User: The target is a DUF3223 domain-containing protein from Pseudomonadota, possibly just one domain of it. Its sequence is: MARGKPVVLDSISFDNQSQAHAFFQEILQRYVPGEIVSPEDSIHLTGLFKRHPSYPEKVGPGVNYFEVKPAEFGSQCFCAVLMDGSKEGFSYKKCVTQRLD

The starting binder is a nanobody: EVQLVESGGGLVQPGGSLRLSCAASGRTDGILYMGWFRQAPGQEREFVALIFSYVDIADYSDSAKGRFTISRDNAKNTVYLQMNSLKPEDTGVYFCAALRLGRTAERYWGQGTQVTVSS

Backbone model:
């Protein structure tokens, strides 16, 4: 069932947001806090992070790689590690649902 | 360990072109990307371009977009940076870089190759 718009990333495409959500949820569940996301998974996250609402300010150092960090209520989230060493935790769900004009 | 060897630097007039090469050897499994950074005298090393190891996807700095193209030859474990429409502000030492991911993230650097753009 096609509901909502396709999600098209540089590395992979999904027919709808539900498929993208499930894909990244499964990636997140492969890790525990403190772990570095594998090279293969990082490629997909690089494209996904470009959809983040706060992404437009990637004028500086750019994204280097990804980690998983603790989040509220015992959960976890992805964290972008930037080229200058700074870190930006983010919700993959916001990236999936972000409208791109 | 990953060893990176650059070549292709030199002196060129404004508007000219150069092609840099970087050959990788050693433990190349786990490399997320290879790419190029540059450093002008008195400045910090800045990102120029990268290309991912597993897919033909590249990223560029704002200053490189439209003028530089990064590419990869998997048979030679080599990445290239084609630099066109060179400007004096492109002058600096260009370093090949690789990021290897495992239990830690480790960045490896080449020795650098000088690019000088002047009349």
């Amino acid at each position: 069932m096609a509901r909502g718009k396709p999600v098209v990333l540089d590395s992979i495409s999904f027919d709808n947001q539900s498929q993208a959500h499930a894909f990244f949820q499964e990636i997140l569940q492969r890790y525990v806090p403190g772990e570095i996301v594998s090279p293969e998974d990082s490629i997909h996250l690089t494209g996904l992070f470009k959809r983040h609402p706060s992404y437009p300010e990637k004028v500086g150092p750019g994204v280097n790689y990804f980690e998983v960090k603790p989040a509220e209520f015992g959960s976890q989230c992805f964290c972008a590690v930037l080229m200058d060493g700074s870190k930006e935790g983010f919700s993959y769900k916001k990236c999936v649902t972000q409208r791109l004009d | 360990e990953v060893q990176l060897v650059e070549s292709g630097g030199g002196l060129v007039q404004p508007g000219g072109s150069l092609r840099l090469s970087c050959a990788a050897s050693g433990r190349t499994d786990g490399i997320l990307y290879m790419g190029w950074f540059r450093q002008a005298p008195g400045q910090e090393r800045e990102f120029v371009a990268l290309i991912f190891s597993y897919v033909d996807i590249a990223d560029y700095s704002d200053s490189a977009k439209g003028r530089f193209t990064i590419s990869r030859d998997n048979a030679k474990n080599t990445v290239y940076l084609q630099m066109n429409s060179l400007k004096p502000e492109d002058t600096g030492v260009y370093f090949c870089a690789a990021l290897r991911l495992g239990r830690t993230a480790e960045r490896y650097w080449g020795q650098g190759t000088q690019v000088t753009v002047s009349s």

Where do they meet?

Expert: The target's site combines a helical face bearing P39, S42, I43 and T46, a strand carrying N64 and Y65, and loop residues including D10, S11, I36 and M83. The nanobody meets it with its three binding loops, CDR1 to CDR3, and part of its framework. All structures and binding effects here are computed predictions, so experiments might show something different.

User: With the starting design as the reference, what does R107V in CDR3 do?

Expert: It gives a much poorer predicted binder. The binder's R107 hydrogen-bonds to target N64, whereas the valine candidate has no reliable pose. Valine lacks both arginine's reach and its polar tip, which may explain the loss.

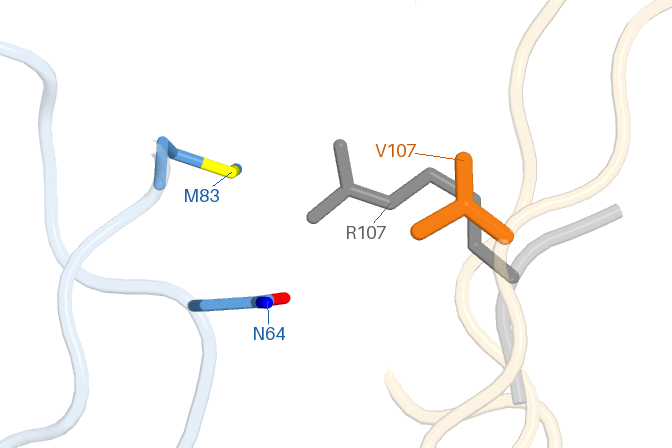
R107V near target N64 and M83, with the old side chain gray, the new one orange and target residues blue. These views use one predicted model apiece and draw its polar contacts as dashes; the text goes by what most predictions agree on, which may be fewer bonds.

User: What about L101N in the same loop?

Expert: This candidate is expected to be a far weaker binder. Leucine rests against target I36, P39 and Y65, a largely nonpolar patch. With asparagine the binding arrangement becomes uncertain, plausibly because an amide is costly to bury there.

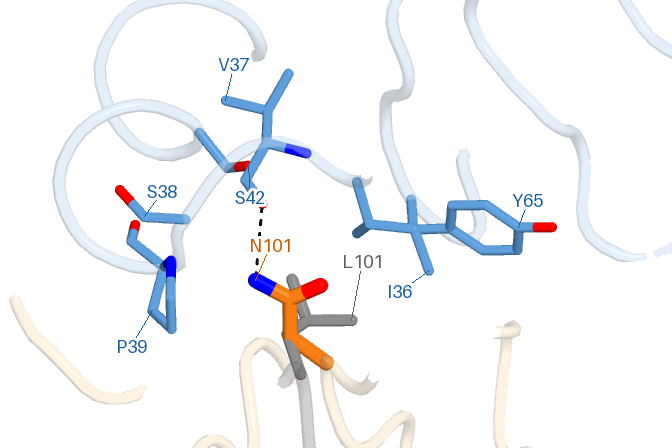
L101N beside target I36, P39 and Y65.

User: And G102W, next door?

Expert: It is a much poorer predicted binder. Glycine only grazes target I36, and the tryptophan candidate cannot be placed with confidence. So slight a contact does not explain the drop.

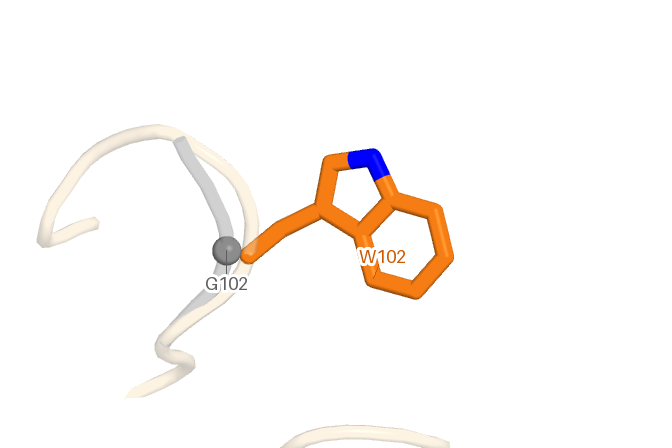
G102W, with no target residue near enough to draw.

User: How does G102P compare?

Expert: It too is expected to be a far weaker binder than the reference, and its pose is unresolved. Since two very different replacements fare alike, CDR3 may depend on glycine's backbone freedom more than on its brush with target I36.

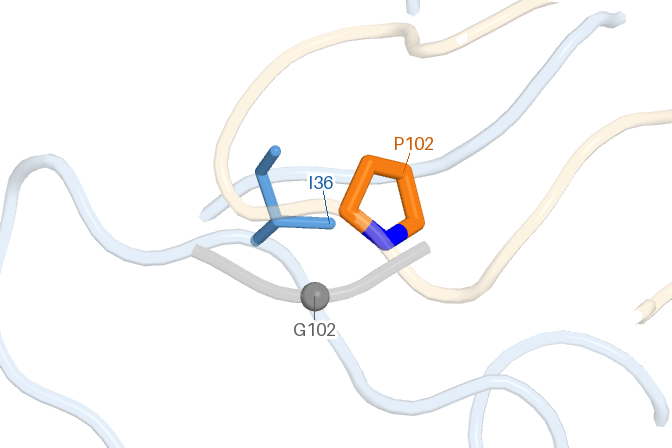
G102P overlaid on the reference pose, near target I36.

User: What happens with A105V, also in CDR3?

Expert: The result is a much poorer predicted binder. Alanine's methyl group lies against target Y65, while valine leaves no dependable pose. There may be too little room beside that ring for a branched side chain.

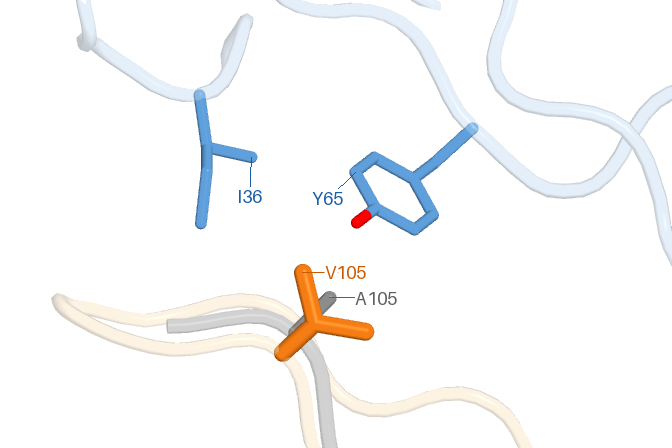
A105V beside target I36 and Y65.

User: And its neighbor, T104L?

Expert: Predicted binding is about the same, so the starting design remains the reference. Threonine and leucine both just skim target I36, suggesting that added nonpolar surface finds little to cover here.

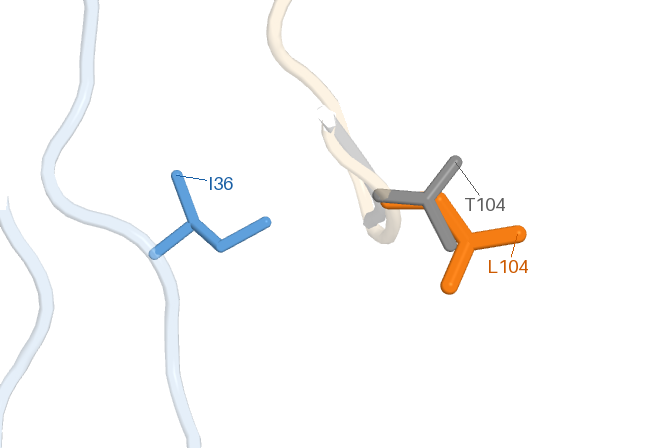
T104L near target I36.

User: What does L32F do in CDR1?

Expert: It makes a better predicted binder and becomes the reference. Leucine touches target P39 and S42. Phenylalanine keeps both and also reaches I43 and Y65, so its broad ring probably helps by filling the space between the target's helix and strand.

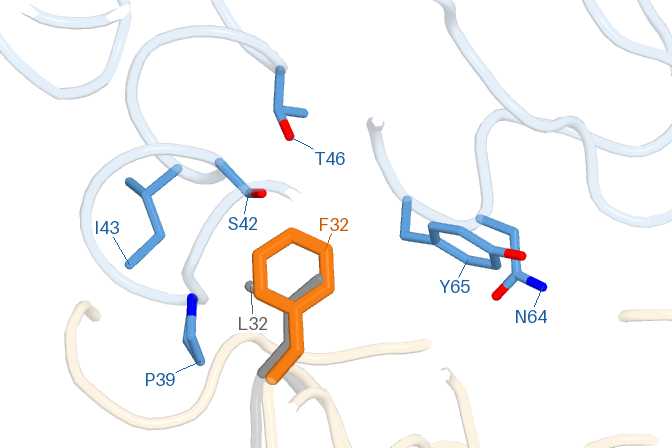
L32F among target P39, S42, I43 and Y65.

User: What if I31T is added just before it?

Expert: This candidate is expected to be a stronger binder, and the reference now carries I31T/L32F. Neither isoleucine nor the smaller, more polar threonine keeps a steady contact with the target, and the hydrogen bond from binder R107 to target N64 disappears. The contacts leave this gain unexplained.

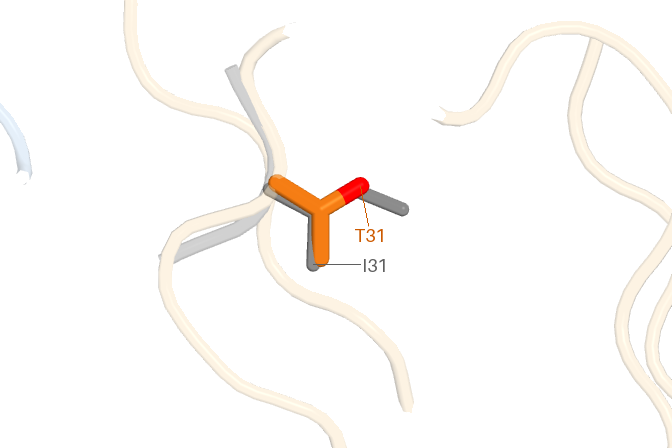
I31T, with no target residue close enough to show.

User: How does F52L in CDR2 fare?

Expert: It is a better predicted binder, making I31T/L32F/F52L the reference. Leucine sits against target I43 and T46, as phenylalanine does, and binder R107 regains its hydrogen bond to target N64. A smaller nonpolar side chain may let the nanobody settle more comfortably against the helix.

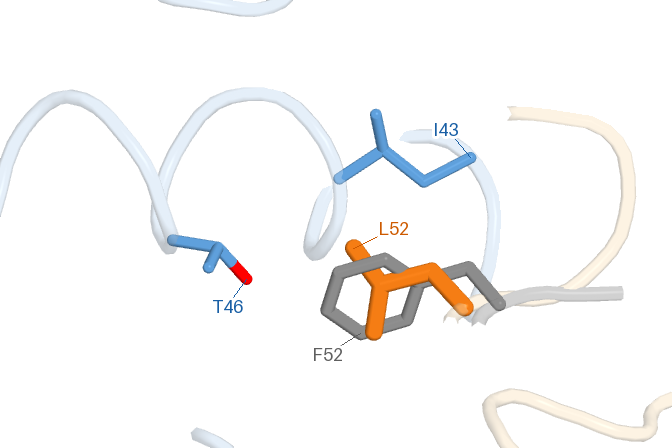
F52L beside target I43 and T46.

User: Back in CDR3, what about T104K?

Expert: Expected binding is essentially unchanged, and the reference keeps T104. Lysine, like threonine, hardly meets target I36. Polar, nonpolar and charged side chains behave alike here, as one might expect at the rim of an interface.

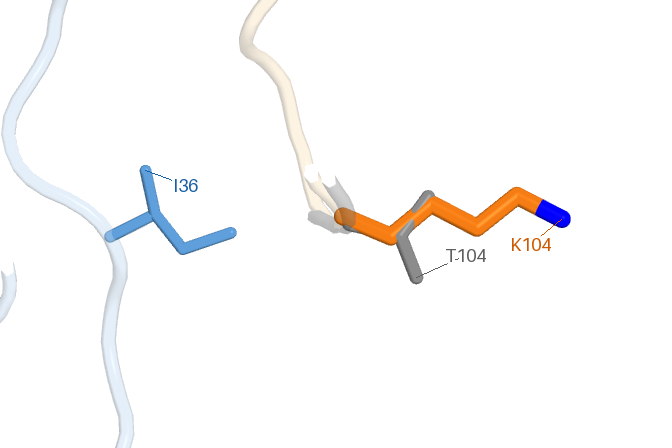
T104K near target I36.

User: And V55I in CDR2?

Expert: It is a comparable predicted binder, so the edit is not kept. Valine contacts target I43, and the longer isoleucine also reaches S11. Touching that small polar residue with extra hydrocarbon apparently adds little.

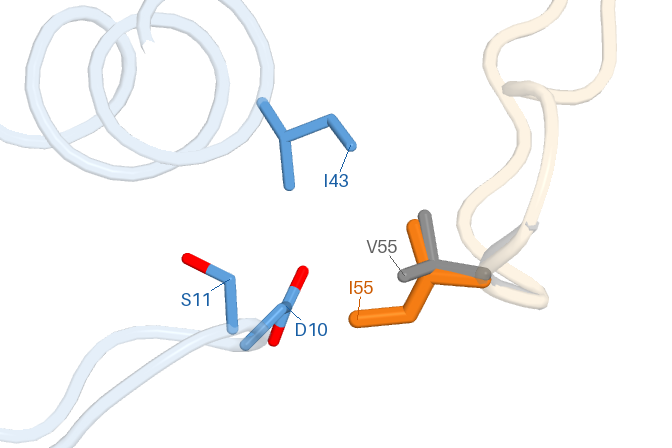
V55I near target D10, S11 and I43.

User: What does F32W do in CDR1?

Expert: This candidate is expected to be a weaker binder, so F32 stays. Tryptophan retains target P39, S42 and I43, but trades the Y65 contact for a hydrogen bond to the backbone of N64. Elsewhere, binder Y54 gains target P39, while binder L52 and I57 lose target I43 and S11, respectively. The larger ring seems to shift the fit of CDR2, at a cost the new bond does not repay.

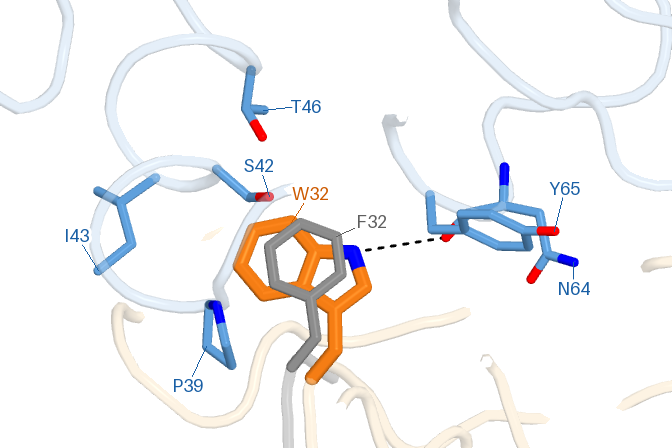
F32W among target P39, S42, I43, N64 and Y65.

User: And Y33E beside it?

Expert: That gives a far poorer predicted binder. Tyrosine hydrogen-bonds to target N64 and lies against both N64 and M83, whereas glutamate yields no trustworthy pose. Although glutamate can accept hydrogen bonds, its charged side chain is probably a poor substitute for a ring beside methionine.

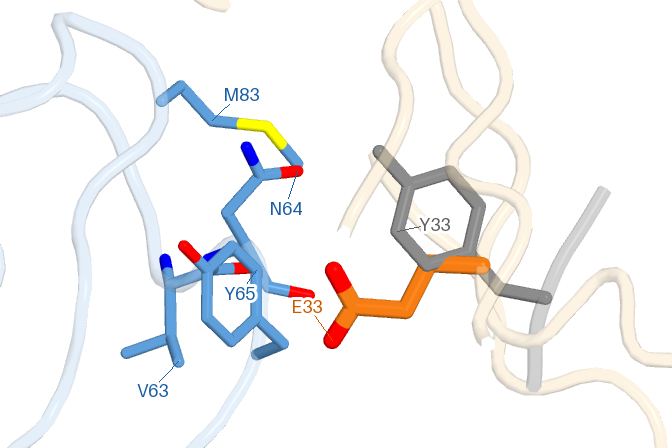
Y33E near target N64, Y65 and M83.

User: What about reversing a CDR3 charge with R107E?

Expert: A much weaker binder is expected. Arginine's hydrogen bond to target N64 gives way to an uncertain arrangement. Together with R107V, this suggests a need for a long, positive hydrogen-bond donor. The bond alone may not be the reason, since I31T improves the prediction while losing it.

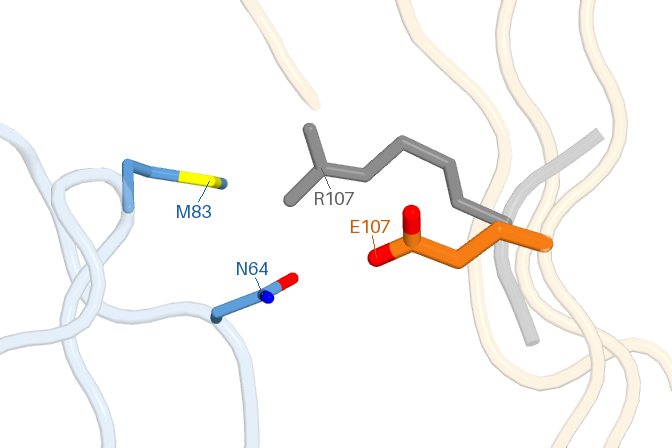
R107E overlaid on the reference pose, near target N64 and M83.

User: How does L99Y, earlier in CDR3, turn out?

Expert: It is a much poorer predicted binder. Leucine rests on target N64 and Y65. With tyrosine the nanobody adopts a different pose, in which this residue touches target P39 and I43 and hydrogen-bonds to E40. The ring may not fit against the strand, and its new contacts come at the expense of the original arrangement.

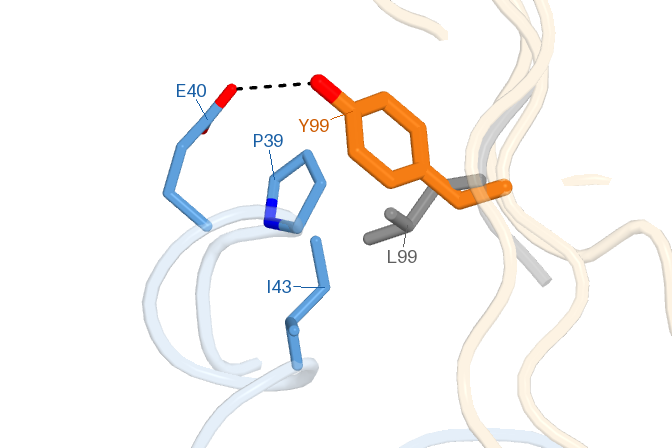
L99Y with the reference overlaid on the candidate's pose, near target P39, E40 and I43.

User: What does Y33I do in CDR1?

Expert: It is expected to make a far weaker binder. Tyrosine engages target N64 and M83, but the isoleucine candidate has no well-defined placement. With neither a charged nor a purely nonpolar replacement serving, the position probably benefits from having a ring and a hydroxyl together.

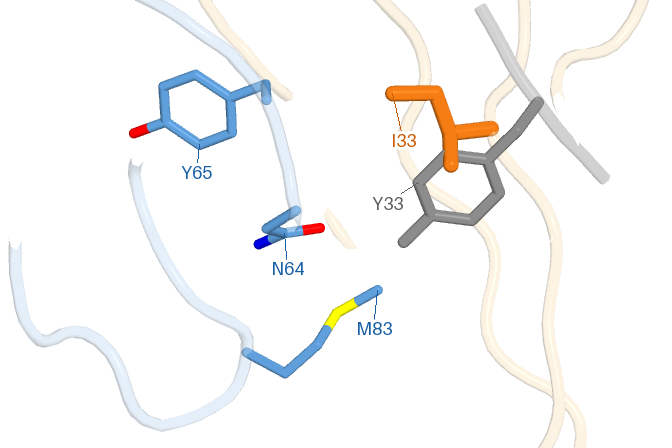
Y33I near target N64, Y65 and M83.

User: And L101Q in CDR3?

Expert: The candidate is a much poorer predicted binder. Glutamine still touches target I36 and P39 and adds a hydrogen bond to the backbone of V37, but it loses leucine's contact with Y65. As with asparagine, an amide seems ill suited to this nonpolar patch, even when it finds a partner.

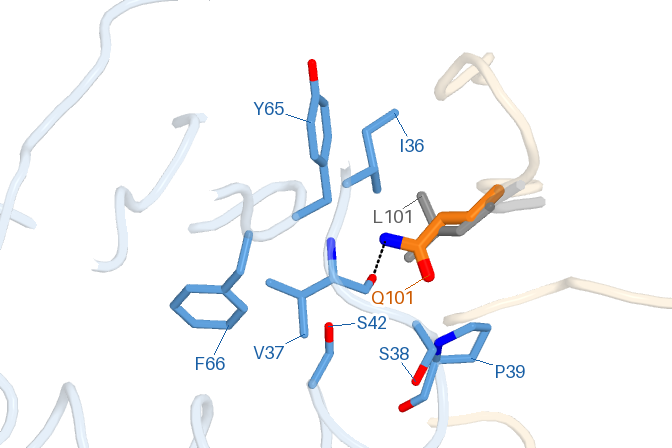
L101Q among target I36, V37, P39 and Y65.

User: What about L99I in that loop?

Expert: Expect a far weaker binder from this edit. Leucine's fit against target N64 and Y65 is replaced by an unsettled pose. Isoleucine is the same size but branches nearer the backbone, so this result and L99Y both suggest that shape matters here.

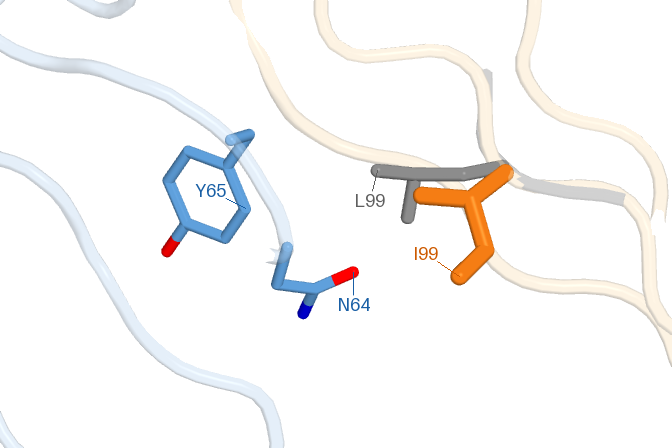
L99I overlaid on the reference pose, beside target N64 and Y65.

User: And L101Y?

Expert: It is a much poorer predicted binder, and the reference stands. Leucine nestles among target I36, P39 and Y65, while tyrosine gives no convincing placement. Its ring may be too bulky or its hydroxyl too polar. Alongside the amide candidates, this points to a medium-sized nonpolar side chain.

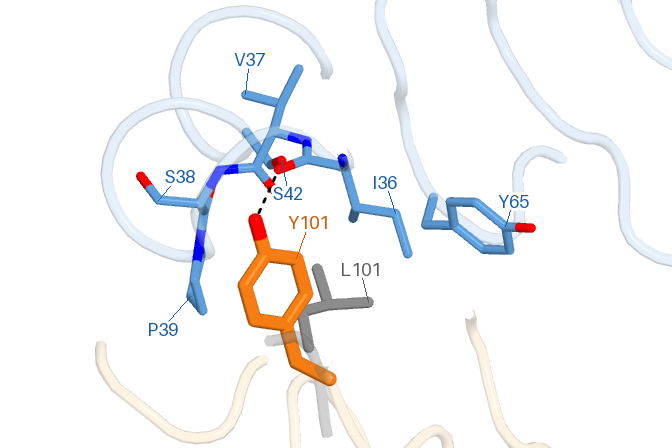
L101Y near target I36, P39 and Y65.

User: Which design comes out best overall?

Expert: I31T/L32F/F52L, which is a far better predicted binder than the start and has a confidently modelled interface. Its sequence is: EVQLVESGGGLVQPGGSLRLSCAASGRTDGTFYMGWFRQAPGQEREFVALILSYVDIADYSDSAKGRFTISRDNAKNTVYLQMNSLKPEDTGVYFCAALRLGRTAERYWGQGTQVTVSS

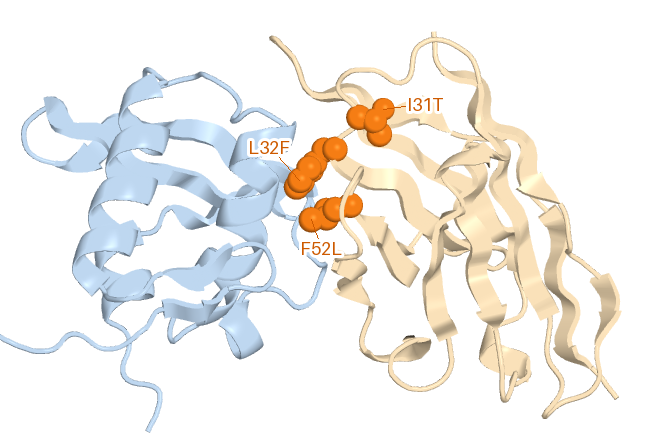
The whole complex, with the target pale blue, the binder pale orange and the I31T/L32F/F52L side chains as orange spheres.

User: So what does this target want from a binder?

Expert: The predictions favor closely fitted nonpolar side chains around the target's helix and Y65, with polar partners for its N64. On the binder, F32 spans helix and strand better than leucine or tryptophan, and L52 suits target I43 and T46 better than phenylalanine. In CDR3, the preference is for leucine at 99 and 101, a small alanine at 105 and glycine at 102. The aromatic Y33 and the long, positive R107 supply the hydrogen bonds to target N64.

Binder T31 is favored for reasons the contacts do not reveal, while positions 55 and 104 tolerate the edits tried. Binder F37 and F47 cover target M83, and binder I57 meets target D10 and S11, though no candidate tests their importance.

The predictions argue against replacing binder Y33, G102 or R107, putting polar groups at 101, enlarging F32 or A105, and changing the shape of L99. They also discourage trading a snug contact with target Y65 for a new hydrogen bond.